A minibinder against a pentapeptide repeat protein from Limnoraphis robusta

The binder covered the N-terminal repeats of a pentapeptide repeat-containing protein from Limnoraphis robusta, a surface of loops where leucines and alanines lie among charged side chains and exposed backbone. All structures and outcomes described here were computed, and none came from an assay.

Target sequence: MRANLIRADLRSADLRSADLSGADLIRADLRSANLRSADLSGAYLRSADLSGANLGGADLRSADLSGADLSDIRWDNDTKWSNVVGLEEAYNVPEELKQQSGI

Starting design, a helical minibinder of 76 residues: SEEEEIASLASAIAVLASAKDSDESKKQIKSIADELGSEFGFDAEEIYKFVMENKGKKPNELTKALLEKLKELKKQ

Predicted structure:
Amino acid sequence: MRANLIRADLRSADLRSADLSGADLIRADLRSANLRSADLSGAYLRSADLSGANLGGADLRSADLSGADLSDIRWDNDTKWSNVVGLEEAYNVPEELKQQSGI
Amino acid sequence: SEEEEIASLASAIAVLASAKDSDESKKQIKSIADELGSEFGFDAEEIYKFVMENKGKKPNELTKALLEKLKELKKQ
Repeated sequence: MRANLIRADLRSADLRSADLSGADLIRADLRSANLRSADLSGAYLRSADLSGANLGGADLRSADLSGADLSDIRWDNDTKWSNVVGLEEAYNVPEELKQQSGI
Repeated sequence: SEEEEIASLASAIAVLASAKDSDESKKQIKSIADELGSEFGFDAEEIYKFVMENKGKKPNELTKALLEKLKELKKQ
């Protein structure tokens, strides 16, 4: 069973190192959330609002980011982006991340 | 639906309980427990106590346990 967080209000939540693997976060509000080192592998983040979130060290491998808002996210060299789906359909993707992902 | 909202709040608590232990995450857990109390009539202190007693469970297990606990706490 995966966590159901569809449309959840997680604004500014302290989710450091949280286990969100495979979570359903469709349209979740994660504005300014602290997701440092969180496990978001395989998470469904379609249309989620991640603006201002801290993704340093977070595991986003195989996550679905289609339609997500990535304005002003923080991330670093430890953030894992392999096999992310839908980055071309995400909004406000940082330029460095676009170049890194070939989009 | 009311049941979907309750389940979403329970999942949020469970995910926060899996996060690094901090004063901020505890405050956020308490805030969601208070929302379950004010919006749906549950005993917020019993929710918070239950979550703290069951920290260490994986989020899906804690969510399930919390939803069962909420059925027991149903207000009249």

A script chose the mutations, and each trial was made on the best design so far, called the template. Mutations always refer to the binder.

Trial 1. With A7H, predicted binding stayed about level. Ala7, in the binder's first helix, only grazed the target's Asn4, and the larger histidine did no more. Elsewhere, binder Asn60 lost its hydrogen bond to the backbone of target Met1, at no evident cost. The starting design remained the template.

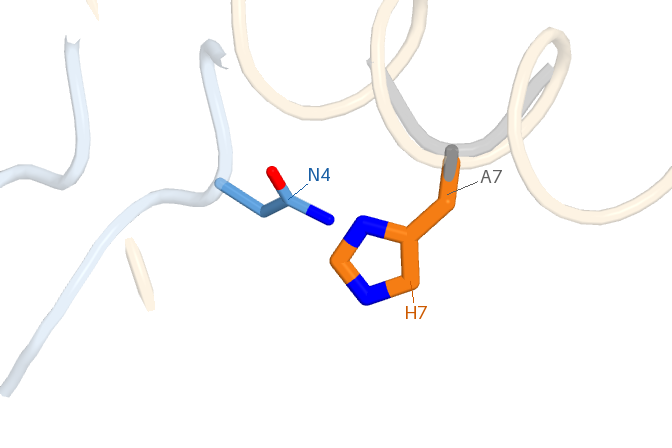
A7H beside target Asn4, with the old side chain in gray, the new one in orange and target residues in blue, as in all the close-ups. Throughout, dashed lines are the polar contacts of just the one model drawn; a bond that most other predictions lack is treated as absent in the text.

Trial 2. Of the template and the K20I variant, the better predicted binder was the variant. Lys20, in the loop after the first helix, had lain against the target's Arg16, bringing like charges together. Isoleucine kept the packing and the backbone-to-backbone hydrogen bond, so relief of repulsion probably explained the gain. Binder Val15 also came to rest on target Leu5. K20I was carried forward.

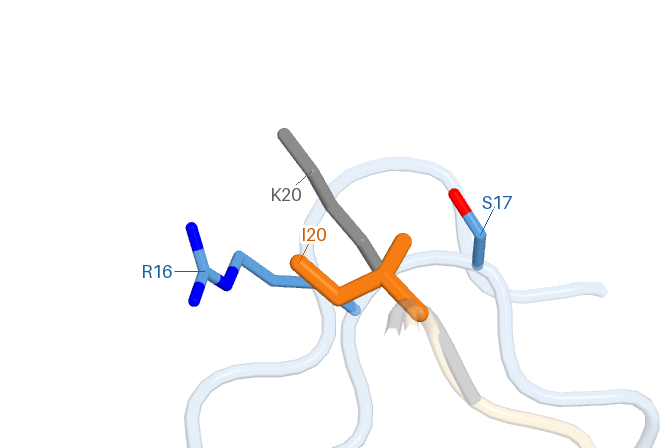
K20I with target Arg16 and Ser17.

Trial 3. Carrying S11G, A12M, L16P and E24A, the modelled complex appeared far less stable than the template's, and the binder could not be placed reliably. Its Ser11 had bonded to the backbone of target Asn4 and touched Leu5, while its Leu16 and Glu24 had rested on target Leu15 and Asp14. Glycine and proline tend to weaken helices, and methionine may have crowded the spot where Ala12 skimmed target Leu5 and Leu10. No single cause could be isolated, and the set was dropped.

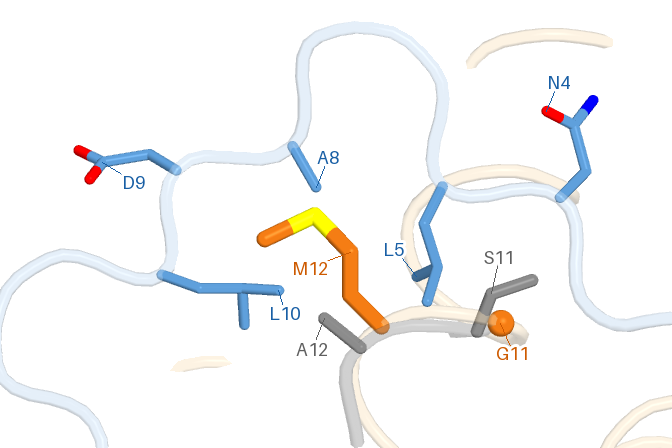
A12M and S11G with target Asn4, Leu5, Ala8, Asp9 and Leu10.

Trial 4. After A12E, S25N, Q28N and K64R, the binder was predicted to bind far more loosely, with no dependable arrangement on the target. Gln28, in its second helix, had bonded to the backbone of target Ser12 and Asp14 and covered Ala13, a reach that asparagine may have lacked. Glu12 would also have brought a charge near the target's leucines. Binder Ser25 and Lys64 had made little or no contact. The causes could not be separated, and the template stood.

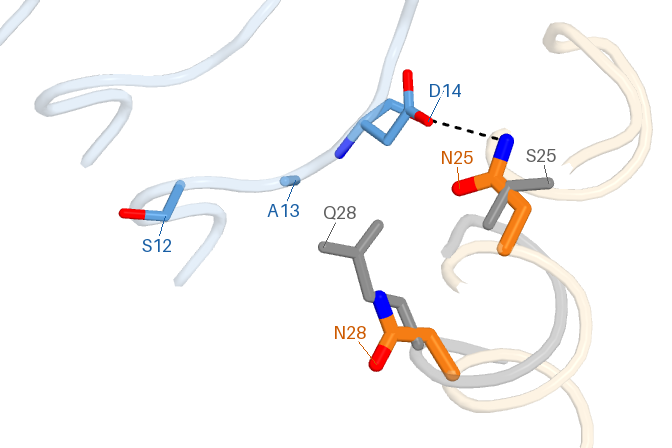
Q28N and S25N with target Ser12, Ala13 and Asp14.

Trial 5. With S22W, predicted binding went down. The binder's loop residue Ser22 had hydrogen-bonded to target Asp14. Tryptophan instead lay against target Asp9 and Arg11 and bonded to the backbone of Arg11, with the binder in a different orientation. The small hydroxyl apparently suited this site better than the bulky ring, and serine was retained.

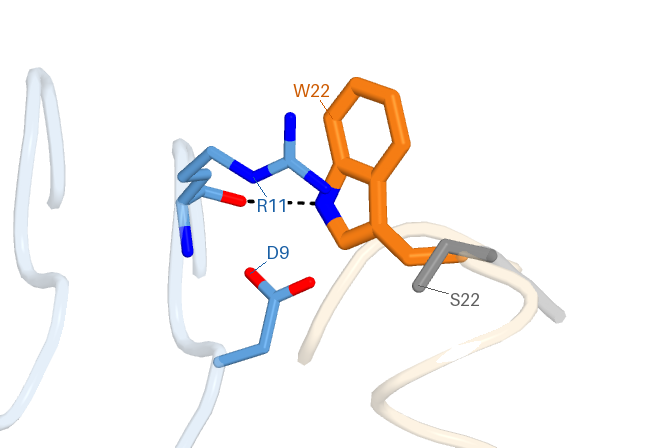
S22W with target Asp9 and Arg11, the old binder laid onto the new pose.

Trial 6. Between the template and the variant with A12I, I20Y, S22D and N60K, the predictions favored the template by a wide margin. The variant's position on the target was too uncertain to read. Aspartate in place of Ser22 would have faced the like charge of target Asp14, and larger residues at binder positions 12, 20 and 60 may have fitted poorly near target Leu5, Arg16 and Met1. These remained conjectures, and none of the mutations was kept.

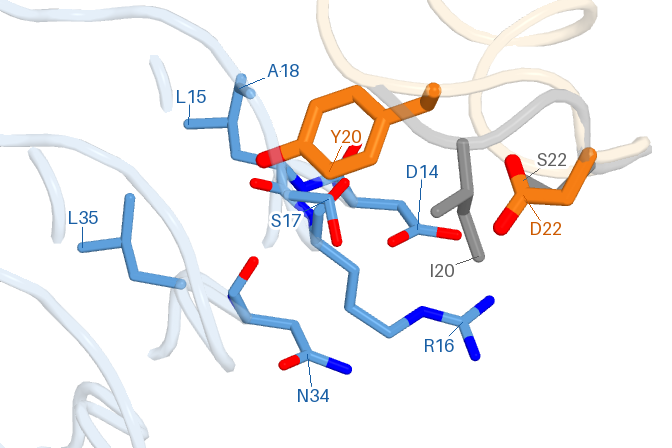
I20Y and S22D with target Asp14 through Ala18, Asn34 and Leu35, the variant laid onto the earlier design's pose.

Trial 7. Carrying S8N, V15I, N60Q and K64M, the modelled complex appeared less stable. In the binder's first helix, Asn8 brushed the target only lightly, as serine had, while Ile15 kept target Leu20 but exchanged Leu5 for Ala3. In the fourth helix, Gln60 preserved the backbone bond and packing at target Met1, and Met64 newly reached that residue. The contacts did not clearly explain the decline, and the template was unchanged.

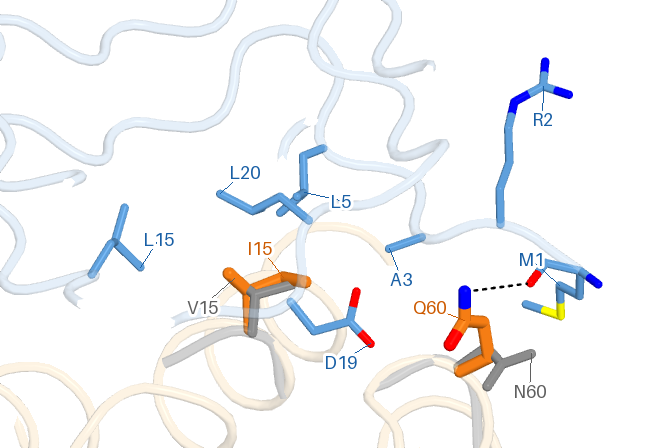
V15I and N60Q with target Met1, Arg2, Ala3, Leu5, Leu15, Asp19 and Leu20.

Trial 8. After E4D, A7E, P59V and K64I, the binder was expected to bind more tightly. Its Glu7 now leaned on target Asn4, and Ile64 offered a nonpolar surface to target Met1, where neither old residue had held a steady contact. Val59 rested on target Asp19 as proline had, and position 4 stayed out of the interface. The added packing plausibly helped, even though binder Val15 lost touch with target Leu5, but no one mutation could be credited. All four entered the template.

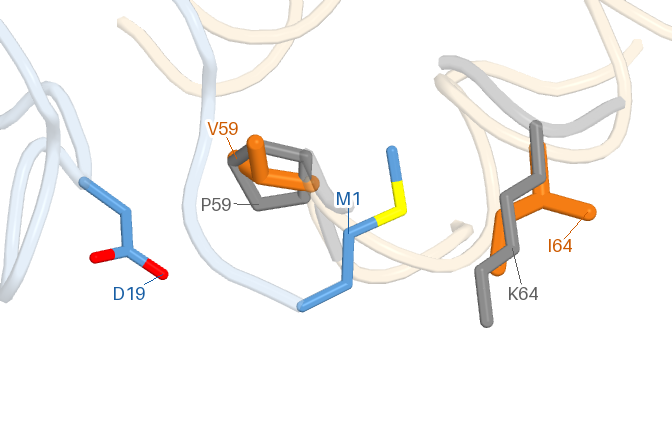
P59V and K64I with target Met1 and Asp19.

Trial 9. With A12V, S18E, A19L and E24D, predicted binding fell steeply, and no reliable complex emerged. Binder Ser18 had bonded to the backbone of target Asp19, and Ala19 had nestled against target Leu15 and Ala18. Glutamate may have been repelled by Asp19, leucine may have been too large, and Asp24 shortened the side chain meeting target Asp14. Every variant replacing binder Ala12 had now fared very badly, though always with other mutations present. The set was discarded.

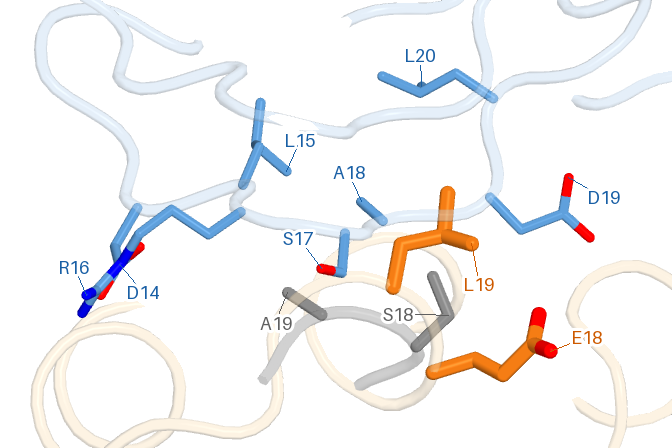
A19L and S18E with target Asp14 through Leu20, the variant laid onto the earlier design's pose.

Trial 10. Of the template and the E24K variant, the template was by far the better predicted binder. Binder Glu24 had lain against target Asp14, so a positive charge might have seemed a natural fit. Yet lysine left Asp14 and bonded to the backbone of target Ser12, while binder Gln28 lost its own bond there and Ser18 lost its bond to target Asp19. Disturbing this network probably outweighed any electrostatic benefit. Glutamate stayed.

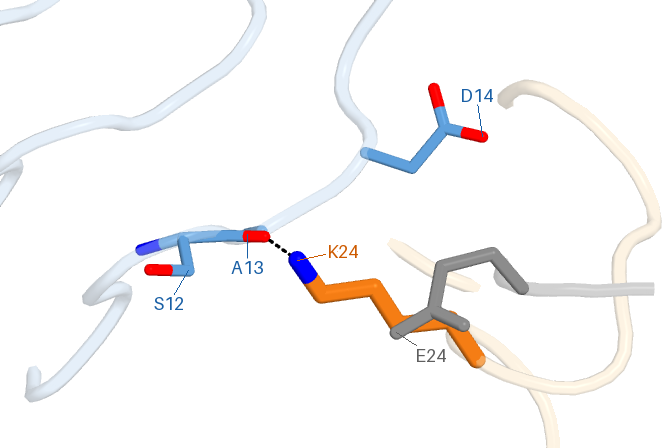
E24K with target Ser12, Ala13 and Asp14.

Trial 11. Carrying S8V, the modelled complex appeared more stable. Ser8, in the binder's first helix, had only skimmed target Asn4, Leu5, Ile6 and Ala8. Valine settled against Asn4, Leu5 and Ala8, and binder Val15 regained its contact with Leu5. A compact, branched hydrocarbon seemed to fill this largely nonpolar patch better than a hydroxyl. The variant became the template.

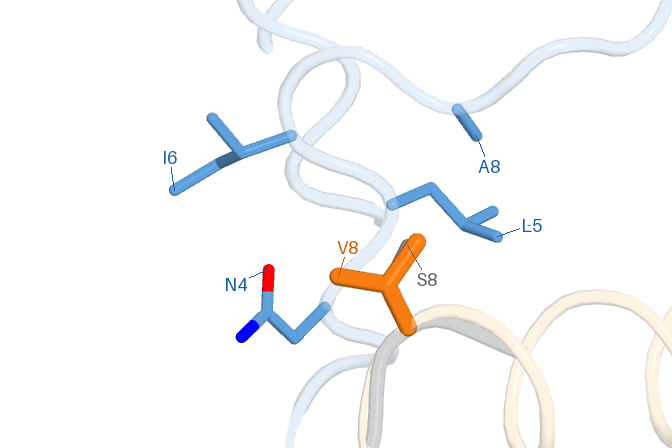
S8V with target Asn4, Leu5, Ile6 and Ala8.

Trial 12. After S25A, the binder was expected to bind much as before. Serine and alanine at this second-helix position both made only glancing contact with target Asp14, which suggested that the hydroxyl contributed little. The template kept serine.

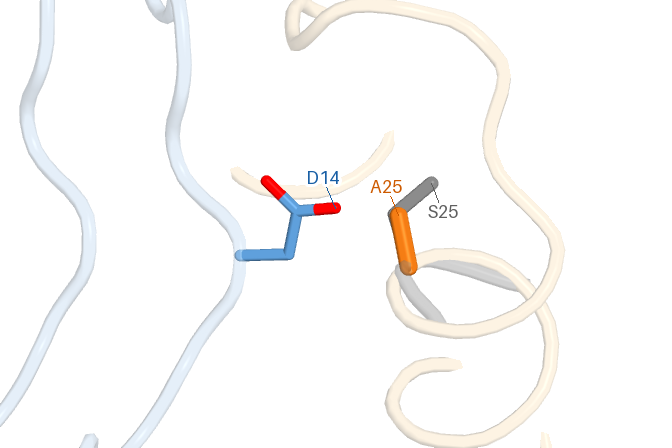
S25A with target Asp14.

Trial 13. With S11Q, predicted binding dropped sharply. Glutamine preserved the hydrogen bond from binder position 11 to the backbone of target Asn4, but lay on Ala3 and Asn4 instead of Leu5. Binder Glu7, Val15 and Val59 also lost their packing on target Asn4, Leu5 and Asp19, respectively. The longer side chain may have wedged the surfaces apart, and it was not adopted.

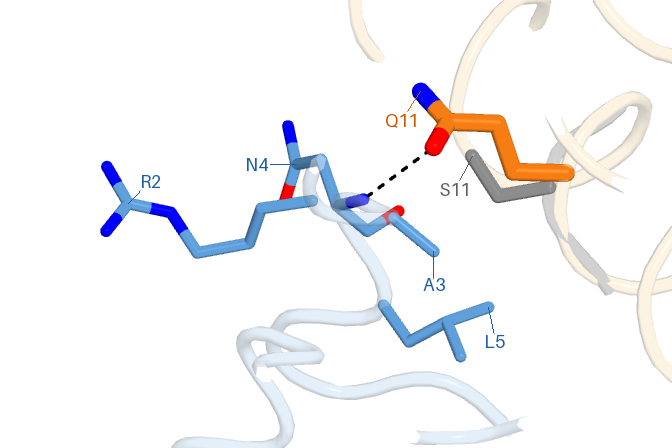
S11Q with target Arg2, Ala3, Asn4 and Leu5.

Trial 14. Between the template and the N60D variant, neither was clearly the better predicted binder. Binder Asn60 had packed against target Met1 and bonded to its backbone, whereas aspartate scarcely reached it. As in trial 1, that hydrogen bond seemed dispensable. The template was left as it was.

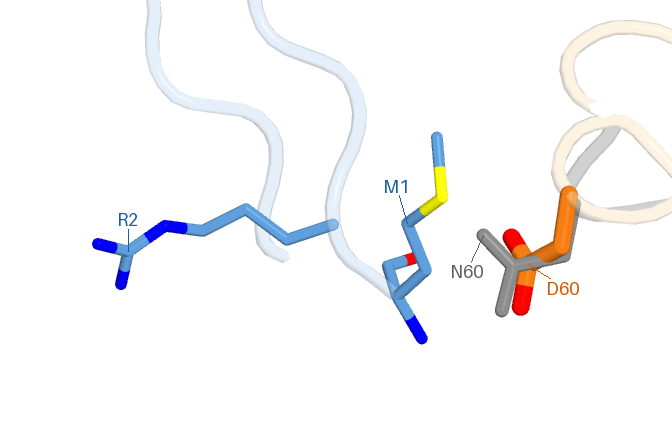
N60D with target Met1 and Arg2.

Trial 15. Carrying S11N, the modelled complex appeared about as stable as the template's. Like serine, asparagine bonded to the backbone of target Asn4 and touched Leu5, and it also met Ala3 and the rest of Asn4. Being one methylene shorter than glutamine, it apparently fitted without dislodging other binder residues. With no clear gain, Ser11 remained.

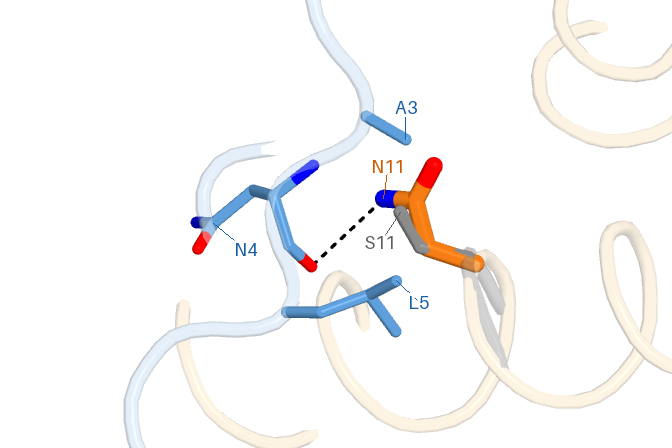
S11N with target Ala3, Asn4 and Leu5.

Trial 16. After V8A, L16N, N60S and L67E, the binder was predicted to bind far more loosely and found no convincing placement. Ala8 offered less surface to target Asn4, Leu5 and Ala8, and Asn16 put a polar group where leucine had met target Leu15. Ser60 shortened the residue facing target Met1. Binder Leu67 had no steady target contact, but a charge there may have disturbed the fold. The effects could not be disentangled, and the template stood.

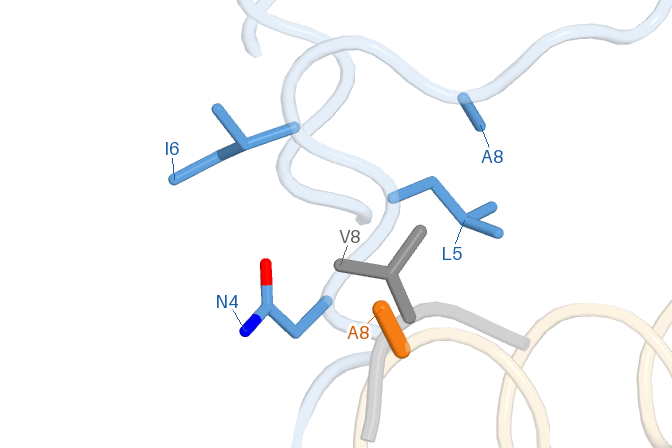
V8A with target Asn4, Leu5, Ile6 and Ala8.

Trial 17. With V8F, predicted binding fell a long way. Phenylalanine covered target Asn4, Leu5 and Ala8, as valine had, and binder Thr63 gained contact with target Met1. However, binder Glu7 came away from Asn4, and Ser11 lost both its bond to the Asn4 backbone and its packing on Leu5. The ring was probably too large to let the first helix sit close. Valine was retained.

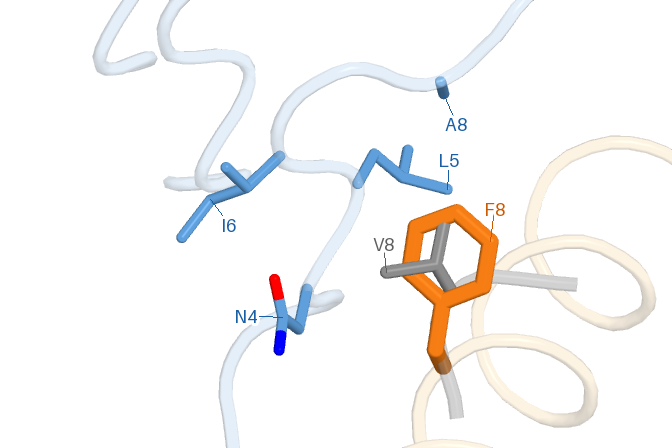
V8F with target Asn4, Leu5, Ile6 and Ala8.

Trial 18. Of the template and the E24H variant, the template was much the better predicted binder. Histidine made no steady contact where glutamate had met target Asp14, the binder shifted, and its Gln28 again lost the bond to the backbone of target Ser12. As with lysine, the result suggested that Glu24 helped position the second helix, despite lying beside another acid. The mutation was dropped.

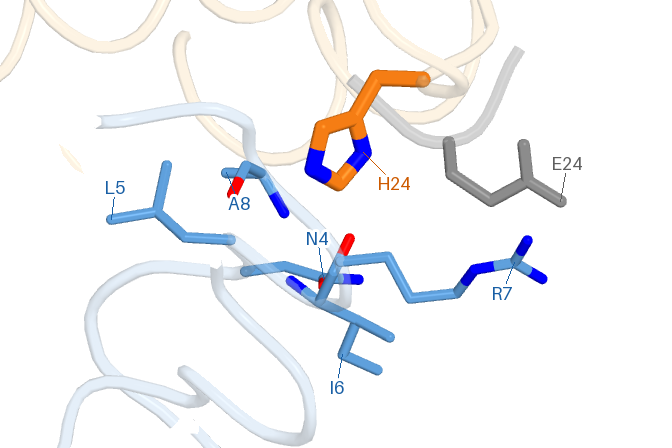
E24H with target Asn4 through Ala8, the old binder laid onto the new pose.

The best design overall came from trial 11 and carried E4D, A7E, S8V, K20I, P59V and K64I. It was predicted to bind far better than the starting design, with a confidently modelled interface.

Final sequence: SEEDEIEVLASAIAVLASAIDSDESKKQIKSIADELGSEFGFDAEEIYKFVMENKGKKVNELTIALLEKLKELKKQ

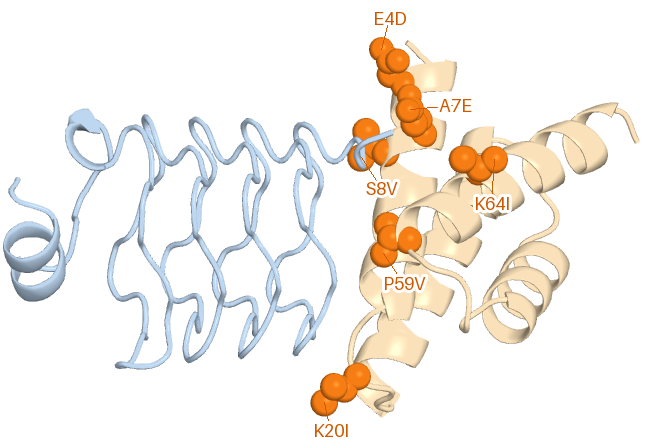
The whole final complex, with the target in pale blue, the binder in pale orange and side chains that differ from the start as orange spheres.

Against this target, the predictions favored close packing by modest side chains, together with hydrogen bonds to exposed backbone. In the binder's first helix, position 8 did best with valine against target Asn4, Leu5 and Ala8, and position 11 with a short polar residue, serine or asparagine, bonded to the Asn4 backbone. Binder Val15, Leu16 and Ala19 covered target Leu5, Leu20, Leu15 and Ala18, and binder Ser18 bonded to the Asp19 backbone, although none of these was varied alone.

Beside target Arg16, the predictions preferred uncharged isoleucine to lysine at position 20. Around target Ser12 to Asp14, they favored keeping the binder's Ser22, Glu24 and the Gln28 backbone bonds. Binder Glu7, Val59 and Ile64, on target Asn4, Asp19 and Met1, were supported only as a group with Asp4, while positions 25 and 60 tolerated a similarly sized replacement.

The predictions argued against an aromatic ring at binder position 8 or 22, glutamine at 11, and lysine or histidine at 24. Enlarging Ala12 also looked risky, though it was never tested alone. New contacts counted for little when they came at the expense of the surrounding packing and backbone bonds.